# Tuning a Minibinder Against Acyl Carrier Protein

A tyrosine on a loop stands out as the only aromatic residue in the surface patch examined here. It belongs to the target, acyl carrier protein from Hyphomicrobiales.

Target sequence: MPVADGPGSSRALNFSSCPANCRAGTARNPRTGAPVELYDQIVEVIAKEGMVEADKITPDATIESLDLKSIDIVMILTAIEEKFDVYIPMDGAFQEAKTIQDLVDALAAHIKKEKS

Starting minibinder, 94 residues: SPERRAMMNRAYIVLRAIKREIKREIRRRGVKERDVRKPVKDYMSEPLDTVMRIMKKNPSLSTRELERRVRRAMRNSYKSLMREIEEAAKNANQ

Predicted starting complex, target first:
């Protein structure tokens, strides 16, 4: 059995957990199957539209801890729709995300599904 | 609550249309979005309140009719935002 040195190697990389030598467009997040670079793009949109420092956007952060209001969520989702040319329904699923990890995972999975 | 979620979804559709129109106008005038980010965000808060108010008074409106009423109610504020964007365009040409 190999030693368990893999699971802790990229904890500081937030959401994608991409090991060294990841190439753009080929590495995929095991939770959603979405490309790793998609996660970076989503985090960038959140930081820009929410006016939040990128280093504060961590998997453990919550919508409340970043002080994101309903209008900020609307601005973020709208920007995602425009950037990736997808439709994001607001029938509750994205409004009920509690952590940034949940929000980013849901967006990445949705975008992957819409682009397939 | 399910009713609040449905109201927010309709509000989202209307705000999306309004934001896309504003971005097109920014691009048409050659202004960078970062130069007008704050006034645009401040303006977008007003349509959210307006959408919620109209929906409370007229719960049976279609989303398309809701959008038309919001745009009509916001017409003066929208013109003021466009003037701010044009002033930003003039300053960028300095």
């Amino acid at each position: 059995m190999p030693v368990a040195d893999g699971p802790g190697s990229s904890r500081a990389l937030n959401f994608s957990s991409c090991p060294a030598n990841c190439r753009a467009g080929t590495a995929r997040n095991p939770r959603t199957g979405a490309p790793v670079e998609l996660y970076d793009q989503i985090v960038e949109v959140i930081a820009k539209e929410g006016m939040v420092e990128a280093d504060k956007i961590t998997p453990d952060a919550t919508i409340e801890s970043l002080d994101l209001k309903s209008i900020d969520i609307v601005m973020i989702l709208t920007a995602i729709e425009e950037k990736f040319d997808v439709y994001i329904p607001m029938d509750g699923a994205f409004q009920e995300a509690k952590t940034i990890q949940d929000l980013v995972d849901a967006l990445a999975a949705h975008i992957k599904k819409e682009k397939s | 609550s399910p009713e609040r979620r449905a109201m927010m979804n309709r509000a989202y559709i209307v705000l999306r249309a309004i934001k896309r129109e504003i971005k097109r106008e920014i691009r048409r005038r050659g202004v960078k979005e970062r130069d007008v980010r704050k006034p645009v965000k401040d303006y977008m808060s007003e349509p959210l309140d307006t959408v919620m108010r109209i929906m409370k008074k007229n719960p049976s409106l279609s989303t398309r009719e809701l959008e038309r009423r919001v745009r009509r109610a916001m017409r003066n504020s929208y013109k003021s935002l466009m003037r701010e964007i044009e002033e930003a365009a003039k300053n960028a040409n300095q």

All structures and effects on binding were computed from predictions of the interface, not measured. Each trial mutated the best binder so far, called the parent.

## Trial 1

L15->I and K23->Y, both in binder helix 1, were predicted to be harmful. Neither the starting design nor this variant could be placed reliably on the target, so contacts offered no explanation. The parent stayed.

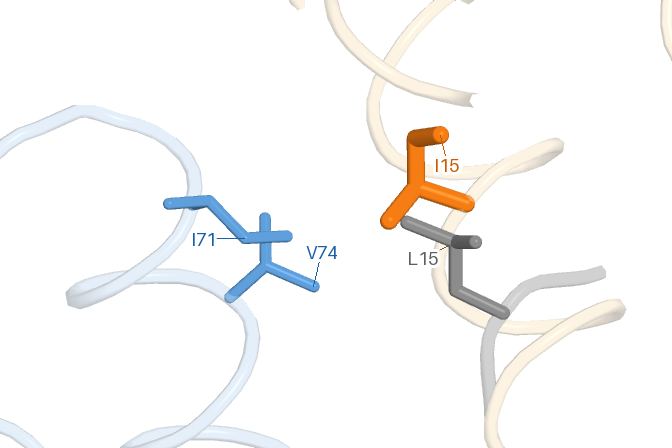
L15->I near target I71 and V74, with the old side chain gray, the new one orange and target residues blue. Each close-up shows one of several predicted models, with close polar atoms joined by dashes; some don't hold up in repeat predictions, and the text doesn't count them.

## Trial 2

R20->K in helix 1 and R37->E in helix 2 were expected to reduce affinity and were dropped. The first preserved a positive charge and the second reversed one, but with the binding geometry uncertain, neither could be blamed.

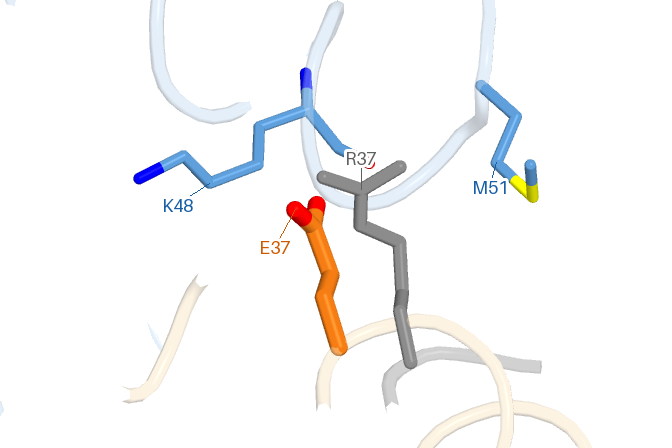
R37->E beside target K48 and M51.

## Trial 3

For Y12->D in helix 1 and L48->Y in helix 2, the prediction was reduced affinity. The discarded pair replaced one ring with an acid and added another ring elsewhere, without producing a dependable pose.

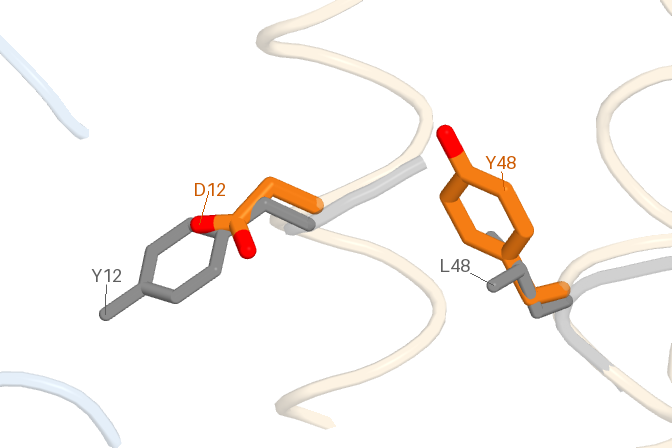
Y12->D and L48->Y, with the old binder overlaid on the new pose and no target residue close enough to draw.

## Trial 4

Y12->F and R16->Y were predicted to be harmful together and were not kept. Helix 1 became more aromatic and less positive, while its placement on the target remained unresolved.

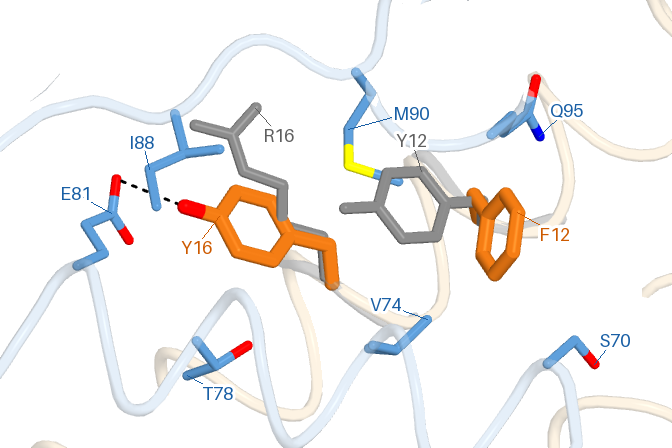
Y12->F and R16->Y among target V74, T78, E81 and M90, with the old binder overlaid on the new pose.

## Trial 5

K19->T in helix 1 and R37->F in helix 2 were predicted to be harmless, though no improvement, so the parent remained. Neither design docked convincingly, which meant that tolerating the loss of these charges said little about their value in a formed interface.

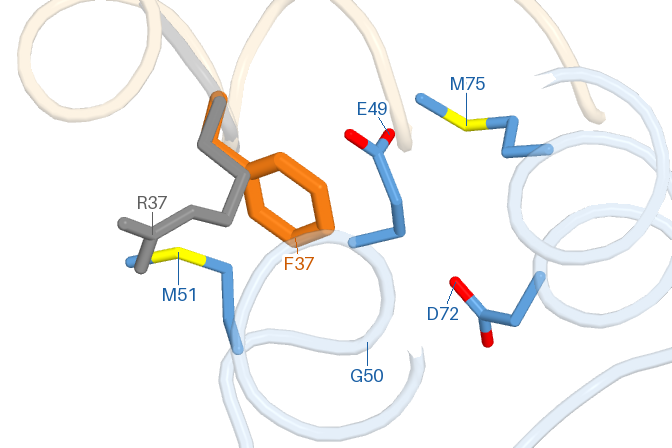
R37->F near target E49, M51 and M75, with the old binder overlaid on the new pose.

## Trial 6

With Y12->D and R20->E, affinity was expected to fall. Helix 1 became more negative, which might be unwelcome beside an acidic target surface, but there was no trustworthy pose to support that inference. Both mutations were dropped.

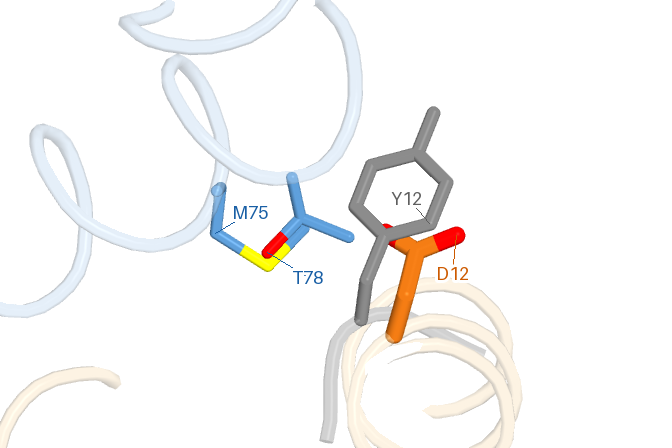
Y12->D near target M75 and T78, with the old binder overlaid on the new pose.

## Trial 7

K23->M in helix 1 and K41->R in helix 2 were expected to enhance affinity greatly, and this variant became the parent. The complex was now well defined. Binder R41 lay against target M51 and M75 and formed a salt bridge with D72, whereas binder M23 only grazed target E82.

Arginine suits such a mixed patch because its hydrocarbon stem can rest on methionines while its tip reaches an acid. Lysine has similar features, however, and the gain could not be assigned to either mutation alone.

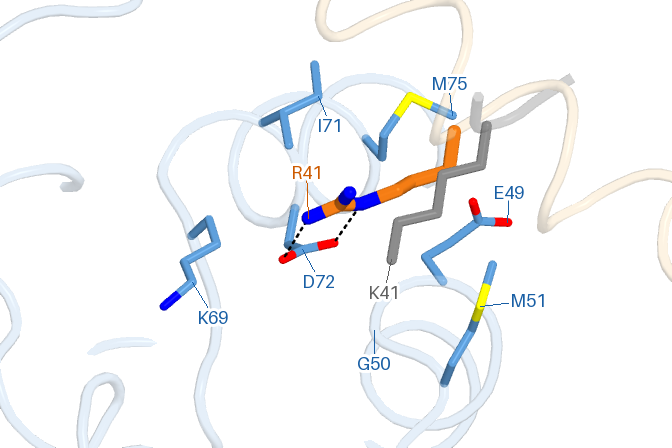
K41->R among target E49, M51, D72 and M75.

## Trial 8

R16->N in helix 1 and K38->N in helix 2 were predicted to be very harmful and were rejected. In the parent, R16 paired with target E81 and leaned on the loop tyrosine, Y87, while binder K38 rested against target M51. The variant had no reliable pose. Asparagine, short and neutral, probably could not replace the reach or charge of these residues.

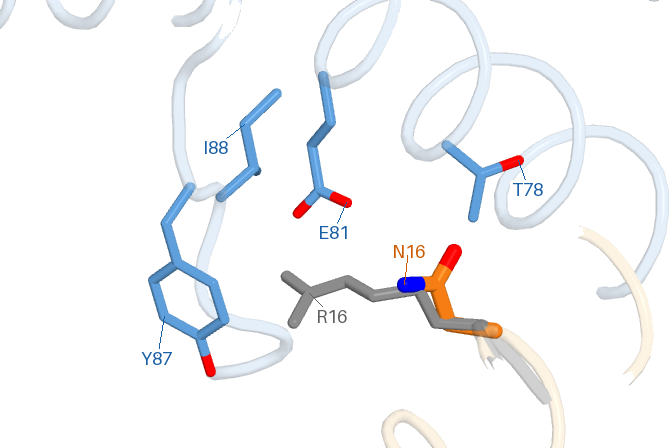
R16->N near target E81 and Y87, with the variant overlaid on the parent's pose.

## Trial 9

A large loss of affinity was expected from R41->Q and S45->T in helix 2, so the parent stood. Binder Q41 gave up the methionine packing and salt bridge for hydrogen bonds to target D72 and the D67 backbone. Binder T45, like the serine, only brushed target I71.

The pose also shifted. Binder R16 left target E81 and Y87 for E82, binder K19 moved its hydrogen bond from the backbone of target M75 to that of E49, and binder L15 met target M75. The new contacts apparently did not compensate for the old.

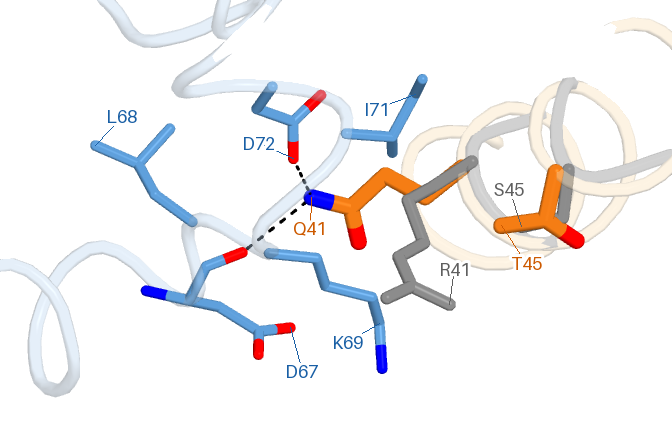
R41->Q and S45->T near target D67, I71 and D72, with the old binder overlaid on the new pose.

## Trial 10

R16->M in helix 1 and V40->W in helix 2 were expected to reduce affinity sharply and were discarded. The binder's placement became uncertain. Methionine could not reproduce the salt bridge from binder R16 to target E81, and tryptophan may have crowded a spot where valine had just skimmed target M75.

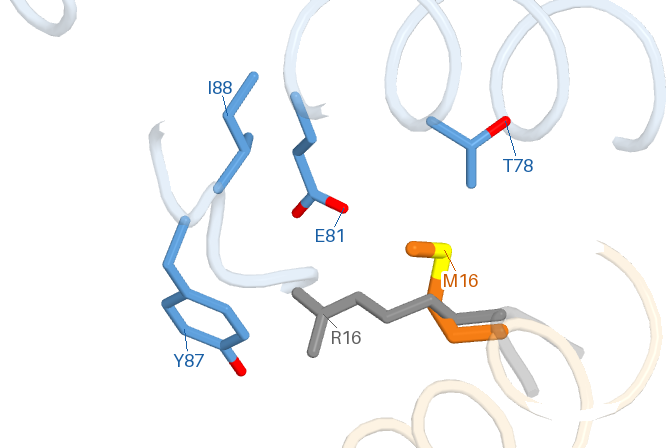
R16->M near target T78, E81 and Y87, with the variant overlaid on the parent's pose.

## Trial 11

The helix 1 pair R16->H and K19->R was predicted to be strongly harmful and was not retained. Parent K19 had nestled against target M75 and T78, hydrogen bonding to T78 and the M75 backbone. The variant lacked a credible pose. Histidine, shorter and mostly neutral, may have lost the pairing with target E81, or arginine's broader tip may have fitted poorly in place of lysine.

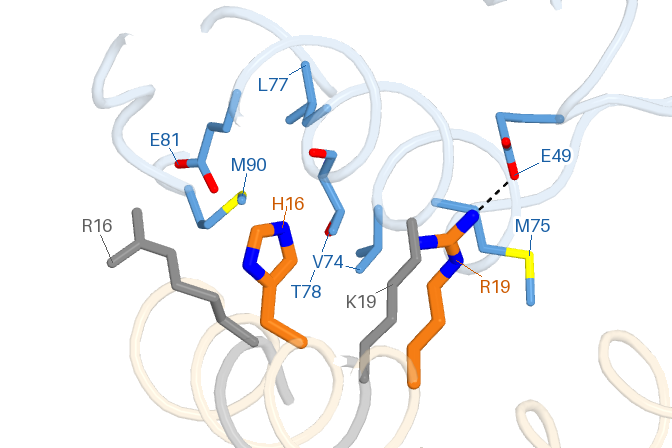
R16->H and K19->R among target M75, T78 and E81.

## Trial 12

K19->V in helix 1 and R41->M in helix 2 brought a steep fall in predicted affinity, leaving the parent in place. Docking was again ambiguous. Valine's side chain could not hydrogen bond to target T78, and methionine offered no charge for target D72, suggesting that hydrophobic character alone was insufficient at one or both positions.

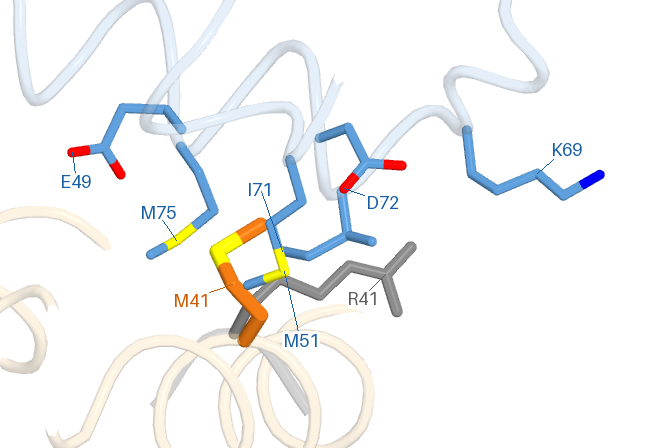
R41->M near target M51, D72 and M75, with the variant overlaid on the parent's pose.

## Trial 13

R37->E and R41->K, both in helix 2, were predicted to be very harmful, and the pair was rejected. Parent R37 had lain along target K48, E49 and M51, forming a salt bridge with E49. The variant could not be positioned with confidence. Repulsion between the new glutamate and target E49 was a plausible cause, although that mutation was not tested alone.

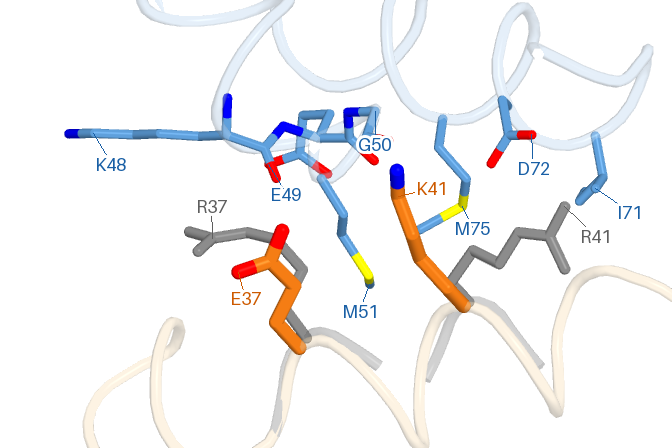
R37->E and R41->K near target E49, M51 and D72, with the variant overlaid on the parent's pose.

## Trial 14

N9->P in helix 1 and R41->K in helix 2 were predicted to be very helpful, giving a new parent. Binder K41 kept arginine's contacts with target M51, M75 and D72, which pointed toward R37->E as the problem in trial 13.

Binder P9 lightly touched target Q95 as well as M90, which asparagine had also grazed. Neighboring binder M8 gained packing against target M90, while binder K19 lost its hydrogen bond to the target M75 backbone. Proline restricts the backbone and may have repositioned this end of the helix, but its contribution was not isolated.

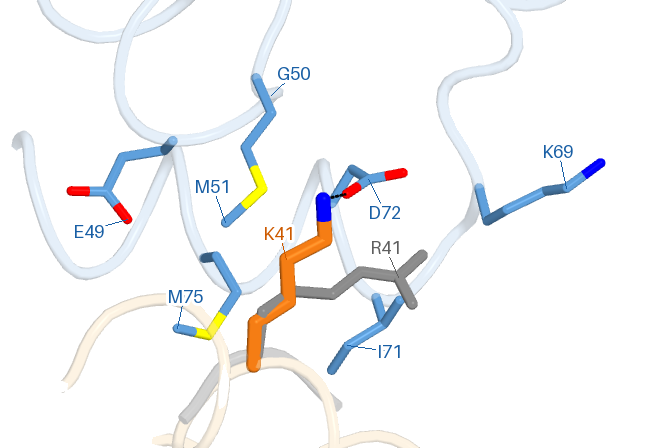
R41->K among target E49, M51, D72 and M75.

## Trial 15

P9->A and I13->L in helix 1 were expected to reduce affinity greatly, and neither was kept. Binder A9 settled against target D91, and binder L13 brushed target Y87 where isoleucine had made no lasting contact. Binder K19 also regained its bond to the target M75 backbone. These contacts did not explain the loss, which may have involved helix shape.

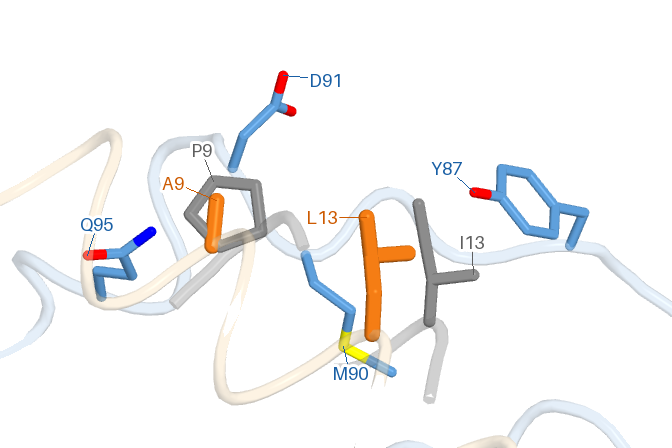
P9->A and I13->L near target Y87, M90, D91 and Q95.

## Trial 16

R34->E in helix 2 and M74->T in helix 3 were predicted to be helpful and were carried forward. Neither position touched the target consistently, before or after. Elsewhere, binder R16 traded packing against target T78 for a hydrogen bond to the I88 backbone, so the benefit was presumably indirect.

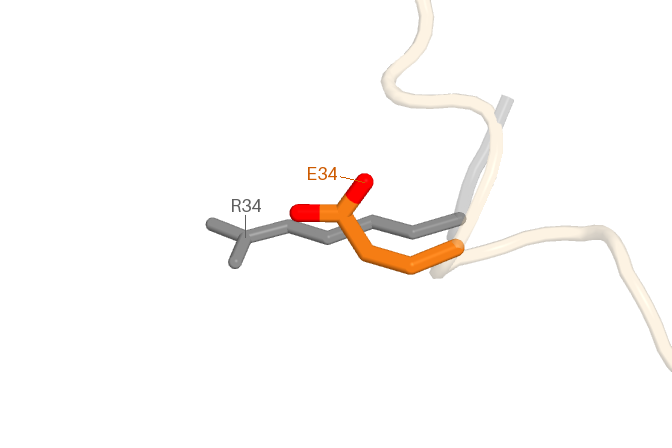
R34->E, with no target residue near enough to be drawn.

## Trial 17

Y12->F in helix 1 and S45->A in helix 2 left expected affinity about unchanged, and the parent was retained. Binder F12 kept tyrosine's packing against target V74, L77, T78, E81 and M90 but lost its hydrogen bonds to E81 and the T78 backbone. Binder position 45 still only skimmed target I71. The ring therefore seemed to matter more than its hydroxyl.

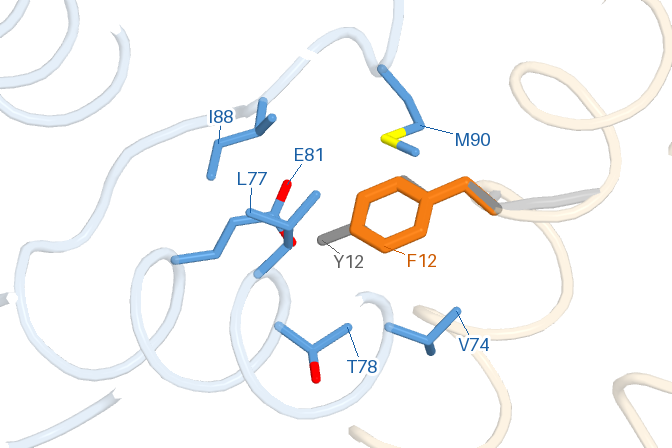
Y12->F among target V74, L77, T78, E81 and M90.

## What the target wants from a binder

The best design came from trial 16 and was predicted to bind far better than the start. It carried N9->P, K23->M, R34->E and M74->T, with position 41 restored to lysine.

Final sequence: SPERRAMMPRAYIVLRAIKREIMREIRRRGVKEEDVRKPVKDYMSEPLDTVMRIMKKNPSLSTRELERRVRRATRNSYKSLMREIEEAAKNANQ

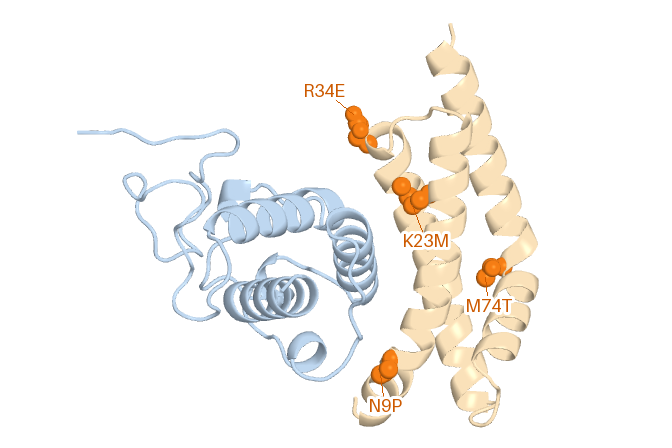
The final complex, with the target pale blue, the binder pale orange and side chains that differ from the start as orange spheres.

On binder helix 1, the predictions favored an aromatic ring at position 12 against target V74, L77 and M90, arginine at 16 for target E81 and Y87, and lysine at 19 for target M75 and T78. Binder R20 and R27 added salt bridges to target E81 and E82, respectively. Proline at 9 and methionine at 23 accompanied large predicted gains despite little direct contact.

On helix 2, the favored side chains were long and positive: arginine at 37 for target E49, and lysine or arginine at 41 for target D72. Both also packed against target M51, as did binder K38, while binder M44 covered target M75 and binder L48 met target S70 and I71.

Because mutations came in pairs, individual preferences remained inferences. Taken together, the predictions argued against short or neutral replacements at binder positions 16, 19 and 41 and against an acid at 37. They favored side chains able to cover this target's hydrophobic surface while reaching the acids around it.